A binder to this site on the FdxN element excision controlling factor protein from Cyanobacteriota faced a mixed chemical problem. Leucines and a tyrosine lay among charged side chains of both signs, on helices bordered by loops, so nonpolar surface had to be covered without stranding the neighbouring charges.

Target sequence: MDKLNLYRELIQKLLTARAKLRSKSDPVESQTIFDTTKDHYQLVHVGWKDSSTRIYGCVLHIDIKDGKIWVQHDGTEDAIADQLVSEGVPKQDIVIAYHAPHVRQYTEFAVG

Starting nanobody (VHH): QVKLEESGGGLVQAGGSLRLSCAASGSTDSISVMGWFRQAPGKEREFVADIWLKLGLPYYADSVKGRFTIYRDNYKNTVYLQMNSLKPEDTAVYYCNAVSLRLGEDYWGQGTQVTVSS

Folding the sequences together gives this model.
Amino acid sequence: MDKLNLYRELIQKLLTARAKLRSKSDPVESQTIFDTTKDHYQLVHVGWKDSSTRIYGCVLHIDIKDGKIWVQHDGTEDAIADQLVSEGVPKQDIVIAYHAPHVRQYTEFAVG
Amino acid sequence: QVKLEESGGGLVQAGGSLRLSCAASGSTDSISVMGWFRQAPGKEREFVADIWLKLGLPYYADSVKGRFTIYRDNYKNTVYLQMNSLKPEDTAVYYCNAVSLRLGEDYWGQGTQVTVSS
Repeated sequence: MDKLNLYRELIQKLLTARAKLRSKSDPVESQTIFDTTKDHYQLVHVGWKDSSTRIYGCVLHIDIKDGKIWVQHDGTEDAIADQLVSEGVPKQDIVIAYHAPHVRQYTEFAVG
Repeated sequence: QVKLEESGGGLVQAGGSLRLSCAASGSTDSISVMGWFRQAPGKEREFVADIWLKLGLPYYADSVKGRFTIYRDNYKNTVYLQMNSLKPEDTAVYYCNAVSLRLGEDYWGQGTQVTVSS
């Protein structure tokens, strides 16, 4: 199995599973937005929490770029990078892209 | 080192069912994904299904969705492919594959023949 195709599988399944964590009665929708051609993957919350509170925002944004998984945004309490590692993805194949480039060198994750 | 042994292939009429098994032995702790590929005569090897072992997350080729089911038993050393509603175009040698992303290695079984007659 091609490594990049396995990464595409894993990212889509993880974001889909996270979208399903919301209760069916929750008025705010979780939407997955996948571009498997250019390797952009998002989870977005959208809706009205109540009669006056608008919810719209990216929860997770992951790219595949230069043979690696780039975590562009993670607004969750359970870091998606740790979940990727737990599934067997080597830390050197993961870029924590929401950290400034000069601080990435102080982790076991990839700098770019 | 990981060794993979397939079983369960055979001859079946169209519309029938078969269950393939793949038993993994050796240093299996680092395996991330196990799955199945198939190769018909004169064609390239093509993906059929796989399962991410820790999460139990299956993935299927479009050509087999709804007809095939991949799952792992409680012993975690054996993966199964339940093949229902078989068609003549499913005729191929089916190969088990295991991938260690951490080690950058993948392993292949020797294959088991599935033949679907019309």

All structures and outcomes came from structure prediction, and binding was never measured. Residues were numbered sequentially along each chain, not by an antibody scheme, and all mutations were in the binder.

In the starting design, which served as the first lead, CDR2 lay against target E9, L10, K13, S86 and E87. CDR3 reached target L6, Y7 and G88, CDR1 also met L6, and binder F37, F47 and D50 surrounded target M1.

## Mutant 1

P58R/L101I ranked far worse than the starting design. Binder P58 in CDR2 had made a backbone hydrogen bond to target K13, while L101 in CDR3 had rested against target Y7 and G88. The mutant could not be placed reliably on the target. Losing proline's rigidity or moving the branch point of leucine might have been responsible, but neither was tested alone.

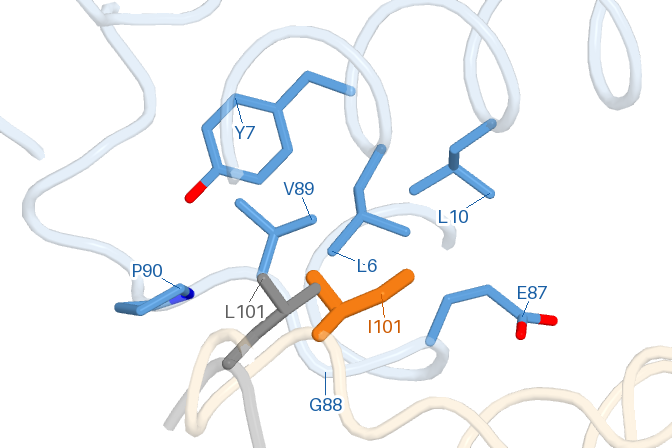
L101I is shown with the old side chain gray, the new one orange, and target L6, Y7, L10, E87, G88, V89 and P90 blue. In every panel, a dashed line is a polar contact in that particular model; some don't hold up in repeat predictions, and the text doesn't count them.

## Mutant 2

K54R/L57M came out ahead in the prediction and became the current lead. In CDR2, K54 had only leaned on target S86, whereas R54 hydrogen-bonded to it and formed a salt bridge with target E87. M57 lay against target K13 as leucine had, and binder L55 gained contact with target L14. Arginine's longer reach and broad guanidinium group offered the likelier explanation, although the mutations were not separated.

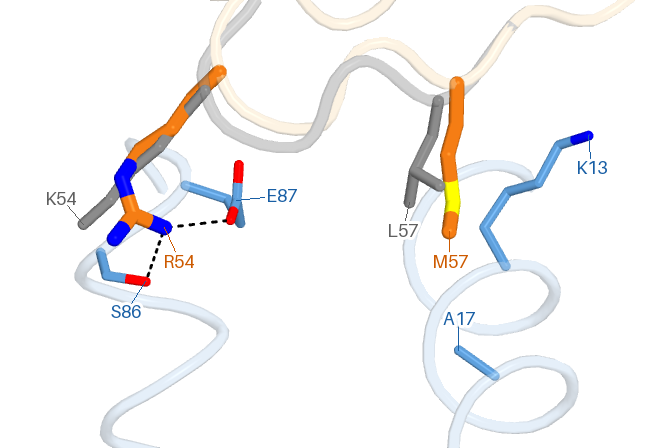
K54R/L57M is shown with target K13, A17, S86 and E87.

## Mutant 3

D50L/Y59F fell far behind the current lead in the prediction. In CDR2, D50 had touched target M1 close to the like charge of target E9, and Y59 had covered target E9 and K13. Both mutations removed polar groups, but with no dependable model of the complex, their contributions could not be told apart.

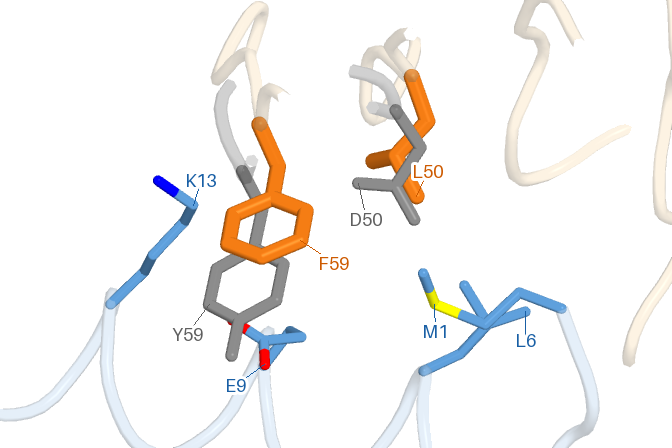
D50L/Y59F is shown with target M1, L6, E9 and K13.

## Mutant 4

W52A/Y59G was expected to hurt greatly. Binder W52 in CDR2 had covered target L6 and L10 while hydrogen-bonding to E9, and binder Y59 had lain across E9 and K13. No convincing binding mode remained, plausibly because removing both aromatic rings left little to meet this helix.

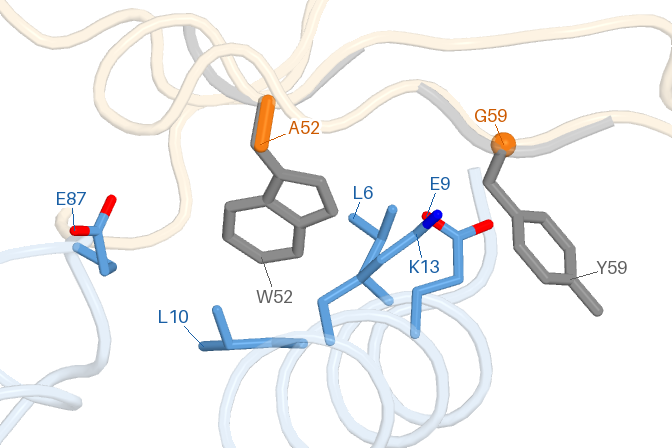
W52A/Y59G is overlaid on the earlier design's pose, with target L6, E9, L10, K13 and E87.

## Mutant 5

D50L alone ranked far worse, so it could have sufficed for the result of mutant 3. Leucine might have seemed suited to target M1, and it removed a negative charge near target E9, yet the binder's placement became uncertain. The contacts did not explain this; aspartate may have supported the nanobody's own conformation.

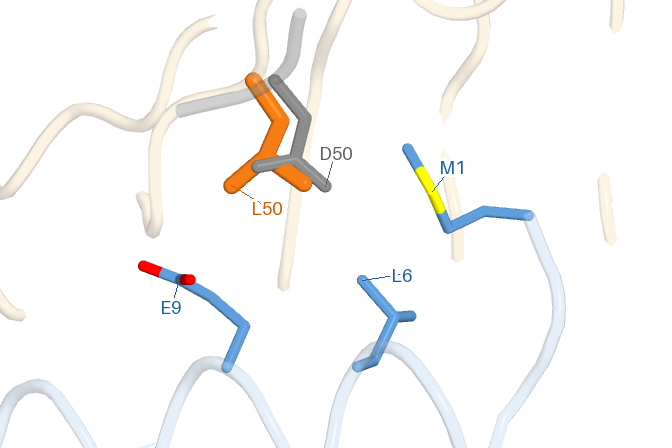
D50L is shown with target M1, L6 and E9.

## Mutant 6

With N97Q/L101K, both in CDR3, the design came out far behind. N97 had touched target M1, and L101 had met target Y7 and G88. No reliable complex emerged. Lysine put a charge into a largely nonpolar contact, a possible cost, but the longer glutamine could also have contributed.

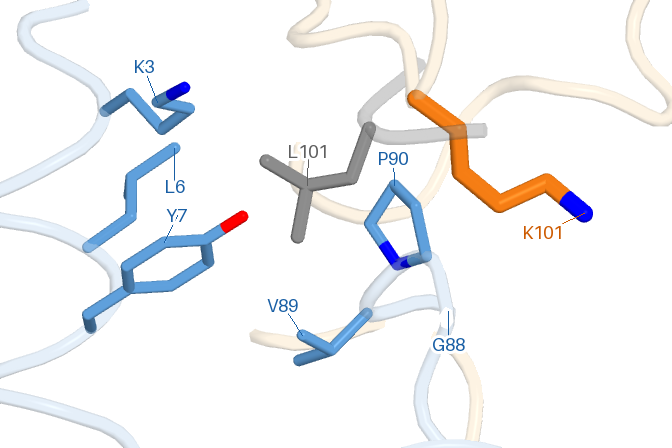
L101K is overlaid on the earlier design's pose, with target K3, L6, Y7, G88, V89 and P90.

## Mutant 7

Y59E ranked better and was carried forward with K54R/L57M. Where tyrosine had simply lain against target K13, glutamate formed a salt bridge, which apparently outweighed its closeness to the negative target E9. Binder W52 also gained contact with K13, and the hydrogen bond from binder R54 shifted to the backbone of target S86. An aromatic ring was therefore dispensable at position 59.

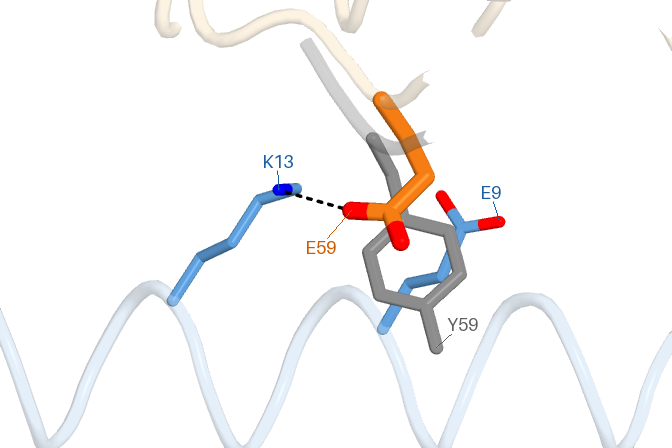
Y59E is shown with target E9 and K13.

## Mutant 8

L55N/R102Q was expected to hurt and was not kept. In CDR2, N55 gained a hydrogen bond to target E87 but lost leucine's contact with target L14. In CDR3, Q102 still hydrogen-bonded to the backbone of target G88, though the backbone-to-backbone pairing of R102 was gone. Binder W52 also traded target K13 for E87. The new polar contacts seemingly did not repay these losses.

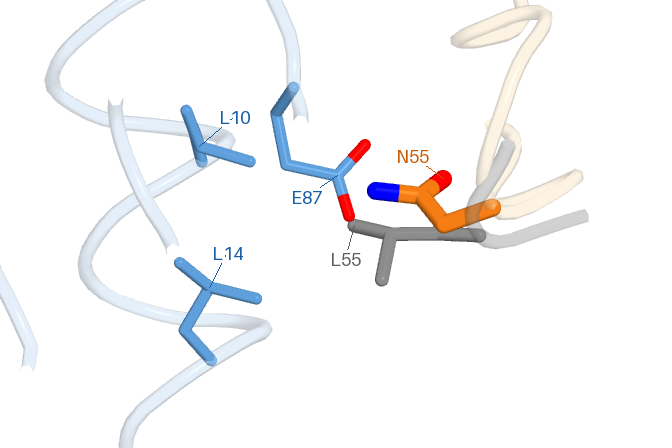
L55N is shown with target L10, L14 and E87.

## Mutant 9

The prediction put S32D/W52N far behind the current lead. S32 in CDR1 had only grazed target E87 and G88, whereas W52 had spanned target L6, L10 and K13 and hydrogen-bonded to E9. The complex could not be modelled with confidence. Either the new acid near E87 or the missing indole ring could have been costly.

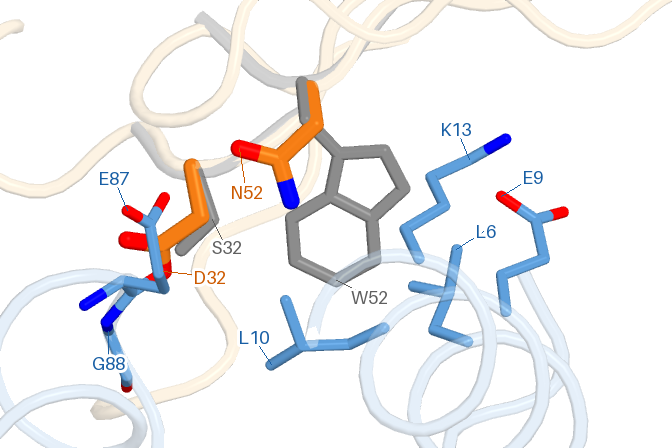
S32D/W52N is overlaid on the earlier design's pose, with target L6, E9, L10, K13, E87 and G88.

## Mutant 10

On its own, S32I ranked far worse and left the binder without a well-defined position. Serine's faint contact with target E87 and G88 did not account for so large an effect. A bulky, branched residue may have disturbed the shape of CDR1.

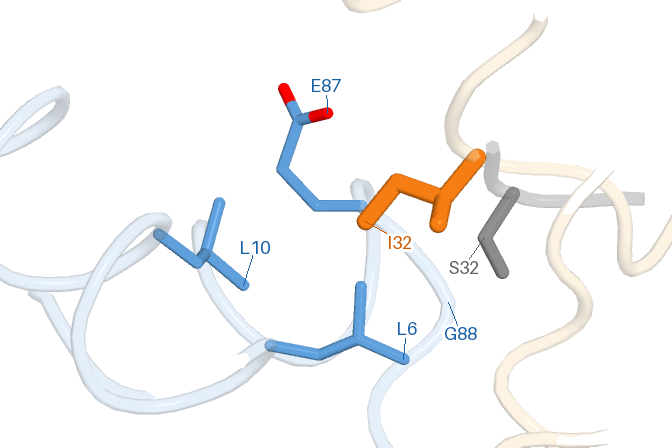
S32I is shown with target L6, L10, E87 and G88.

## Mutant 11

W52K was expected to hurt severely. Lysine could in principle have paired with target E9, but no trustworthy arrangement was found. This single mutation suggested that tryptophan mattered for its combination of a broad face over target L6 and L10 and a hydrogen-bond donor for E9.

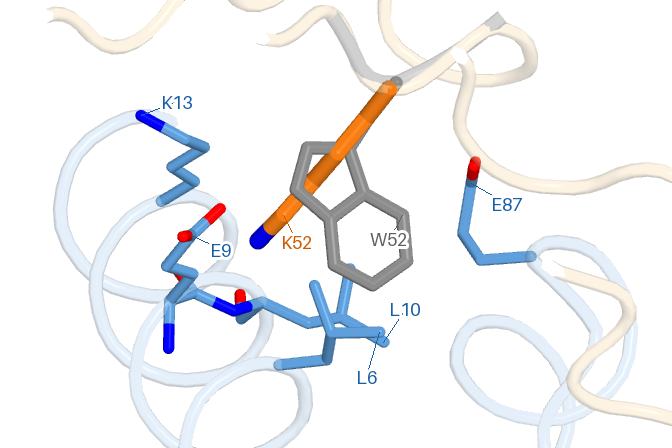
W52K is overlaid on the earlier design's pose, with target L6, E9, L10, K13 and E87.

## Mutant 12

E59D came out about level with the current lead, which retained E59. The shorter acid kept the salt bridge to target K13 and stayed near target E9, although binder R54 lost its hydrogen bond to the backbone of target S86. Charge appeared to matter more than length here.

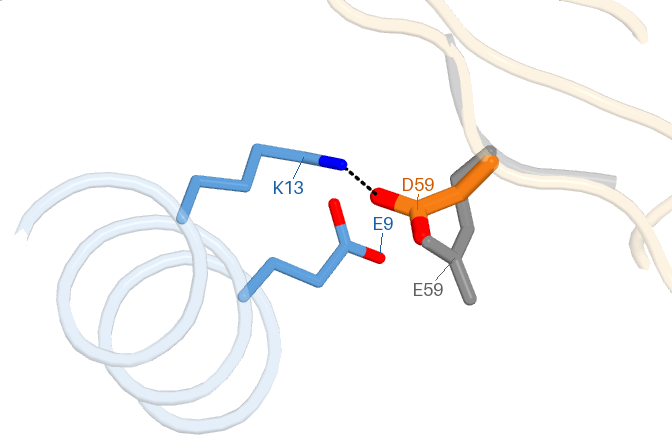
E59D is shown with target E9 and K13.

## Mutant 13

S32E/L55N ranked far worse, and its docking was unresolved. It introduced an acid where binder S32 had approached target E87, and removed the leucine that had met target L14. Neither mutation was isolated, but the result agreed with earlier mutants involving each position.

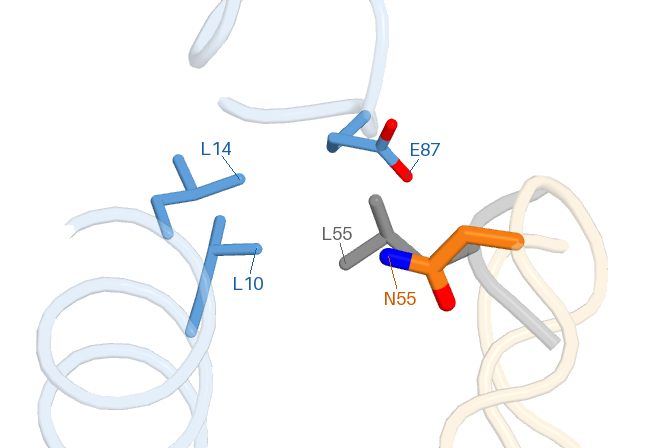
L55N is overlaid on the earlier design's pose, with target L10, L14 and E87.

## Mutant 14

M57D/R102L was expected to help and became the current lead. D57 preserved methionine's contact with target K13 and added a salt bridge, joining binder E59 around that lysine. L102 kept the backbone-to-backbone hydrogen bond with target G88, which did not require arginine's side chain, while binder R54 lost its bond to the target S86 backbone. The added charge pair was a plausible source of the gain, but R102L may have shared in it.

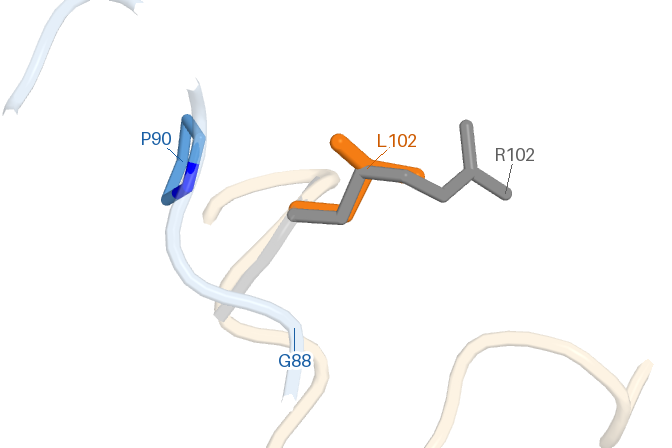
R102L is shown with target G88 and P90.

## Mutant 15

V33F came out far behind in the prediction. The compact valine in CDR1 had nestled against target M1 and L6, and phenylalanine yielded no credible complex. The ring was probably too large for that space.

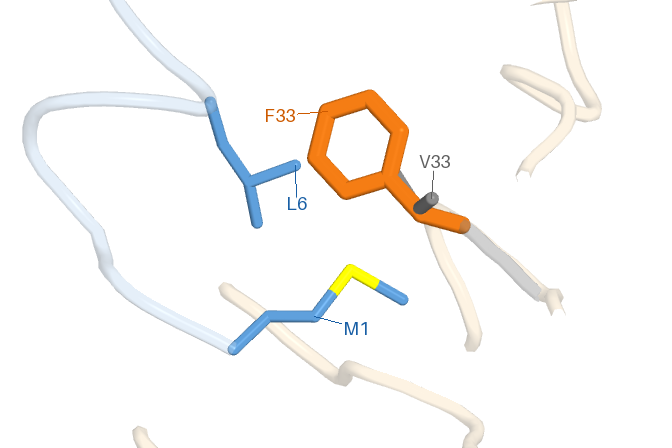
V33F is overlaid on the earlier design's pose, with target M1 and L6.

## Mutant 16

S32G ranked far worse. Glycine did not sustain serine's light touch on target E87 and G88, and binder R54 lost both its contact with target S86 and its salt bridge to E87. Since smaller and larger replacements both hurt, crowding alone was an insufficient explanation. Serine may instead have helped to organize CDR1 and the adjacent CDR2.

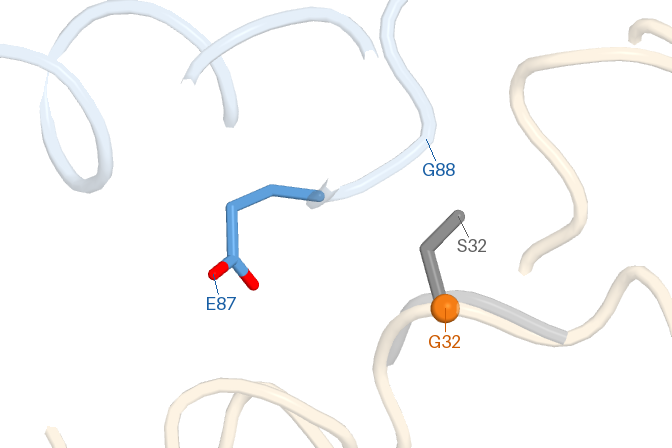
S32G is shown with target E87 and G88.

## Mutant 17

D57L/E59Y, a return to the starting residues at both positions, was expected to hurt greatly. Both side chains still touched target K13, but the salt bridges disappeared, as did the contact between binder W52 and K13. Covering this lysine thus seemed a poor substitute for pairing its charge.

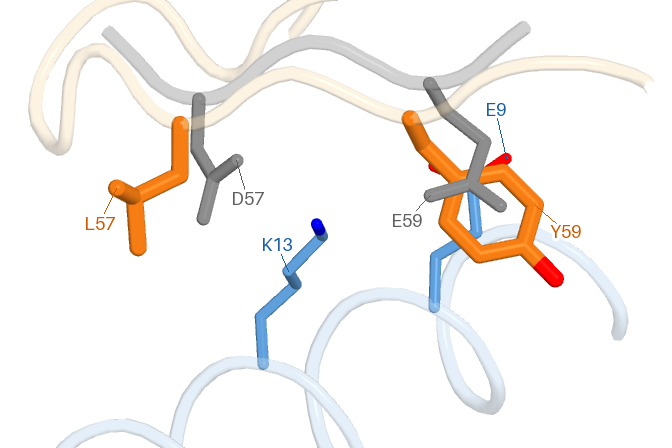
D57L/E59Y is shown with target E9 and K13.

## The final design and the target's preferences

The best design overall was mutant 14, carrying K54R/L57D/Y59E/R102L relative to the start. It ranked far better than the starting design, and its interface was predicted with moderate confidence.

Final sequence: QVKLEESGGGLVQAGGSLRLSCAASGSTDSISVMGWFRQAPGKEREFVADIWLRLGDPEYADSVKGRFTIYRDNYKNTVYLQMNSLKPEDTAVYYCNAVSLLLGEDYWGQGTQVTVSS

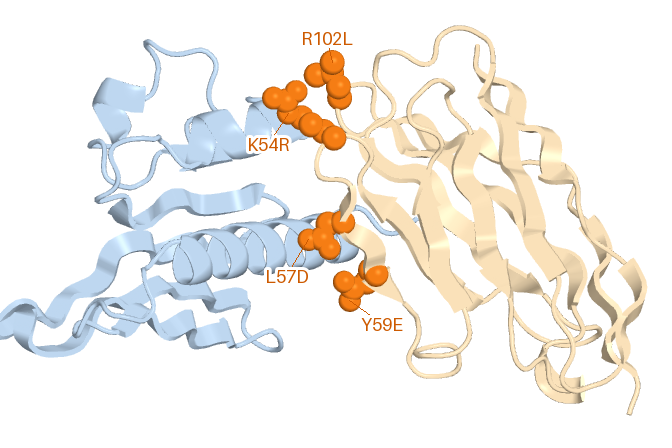
The whole final complex is shown with the target pale blue, the binder pale orange, and side chains that differ from the start as orange spheres.

The predictions favored a nonpolar centre bordered by complementary charges. At the centre, binder W52 covered target L6 and L10 and hydrogen-bonded to E9, while the small V33 fitted against target M1 and L6. Around it, the preferred arrangement placed acids at binder positions 57 and 59 beside target K13, with either acid serving at 59, and arginine at 54 beside target E87. Binder leucines 55 and 101, facing target L14 and Y7 respectively, appeared worth keeping, though they were changed only in double mutants. Position 102 held target G88 through its backbone with either arginine or leucine.

The predictions disfavored replacing binder W52, putting a large ring at 33, or removing both acids beside target K13. They also favored keeping binder S32 and D50, even though one made little contact and the other sat near a like charge.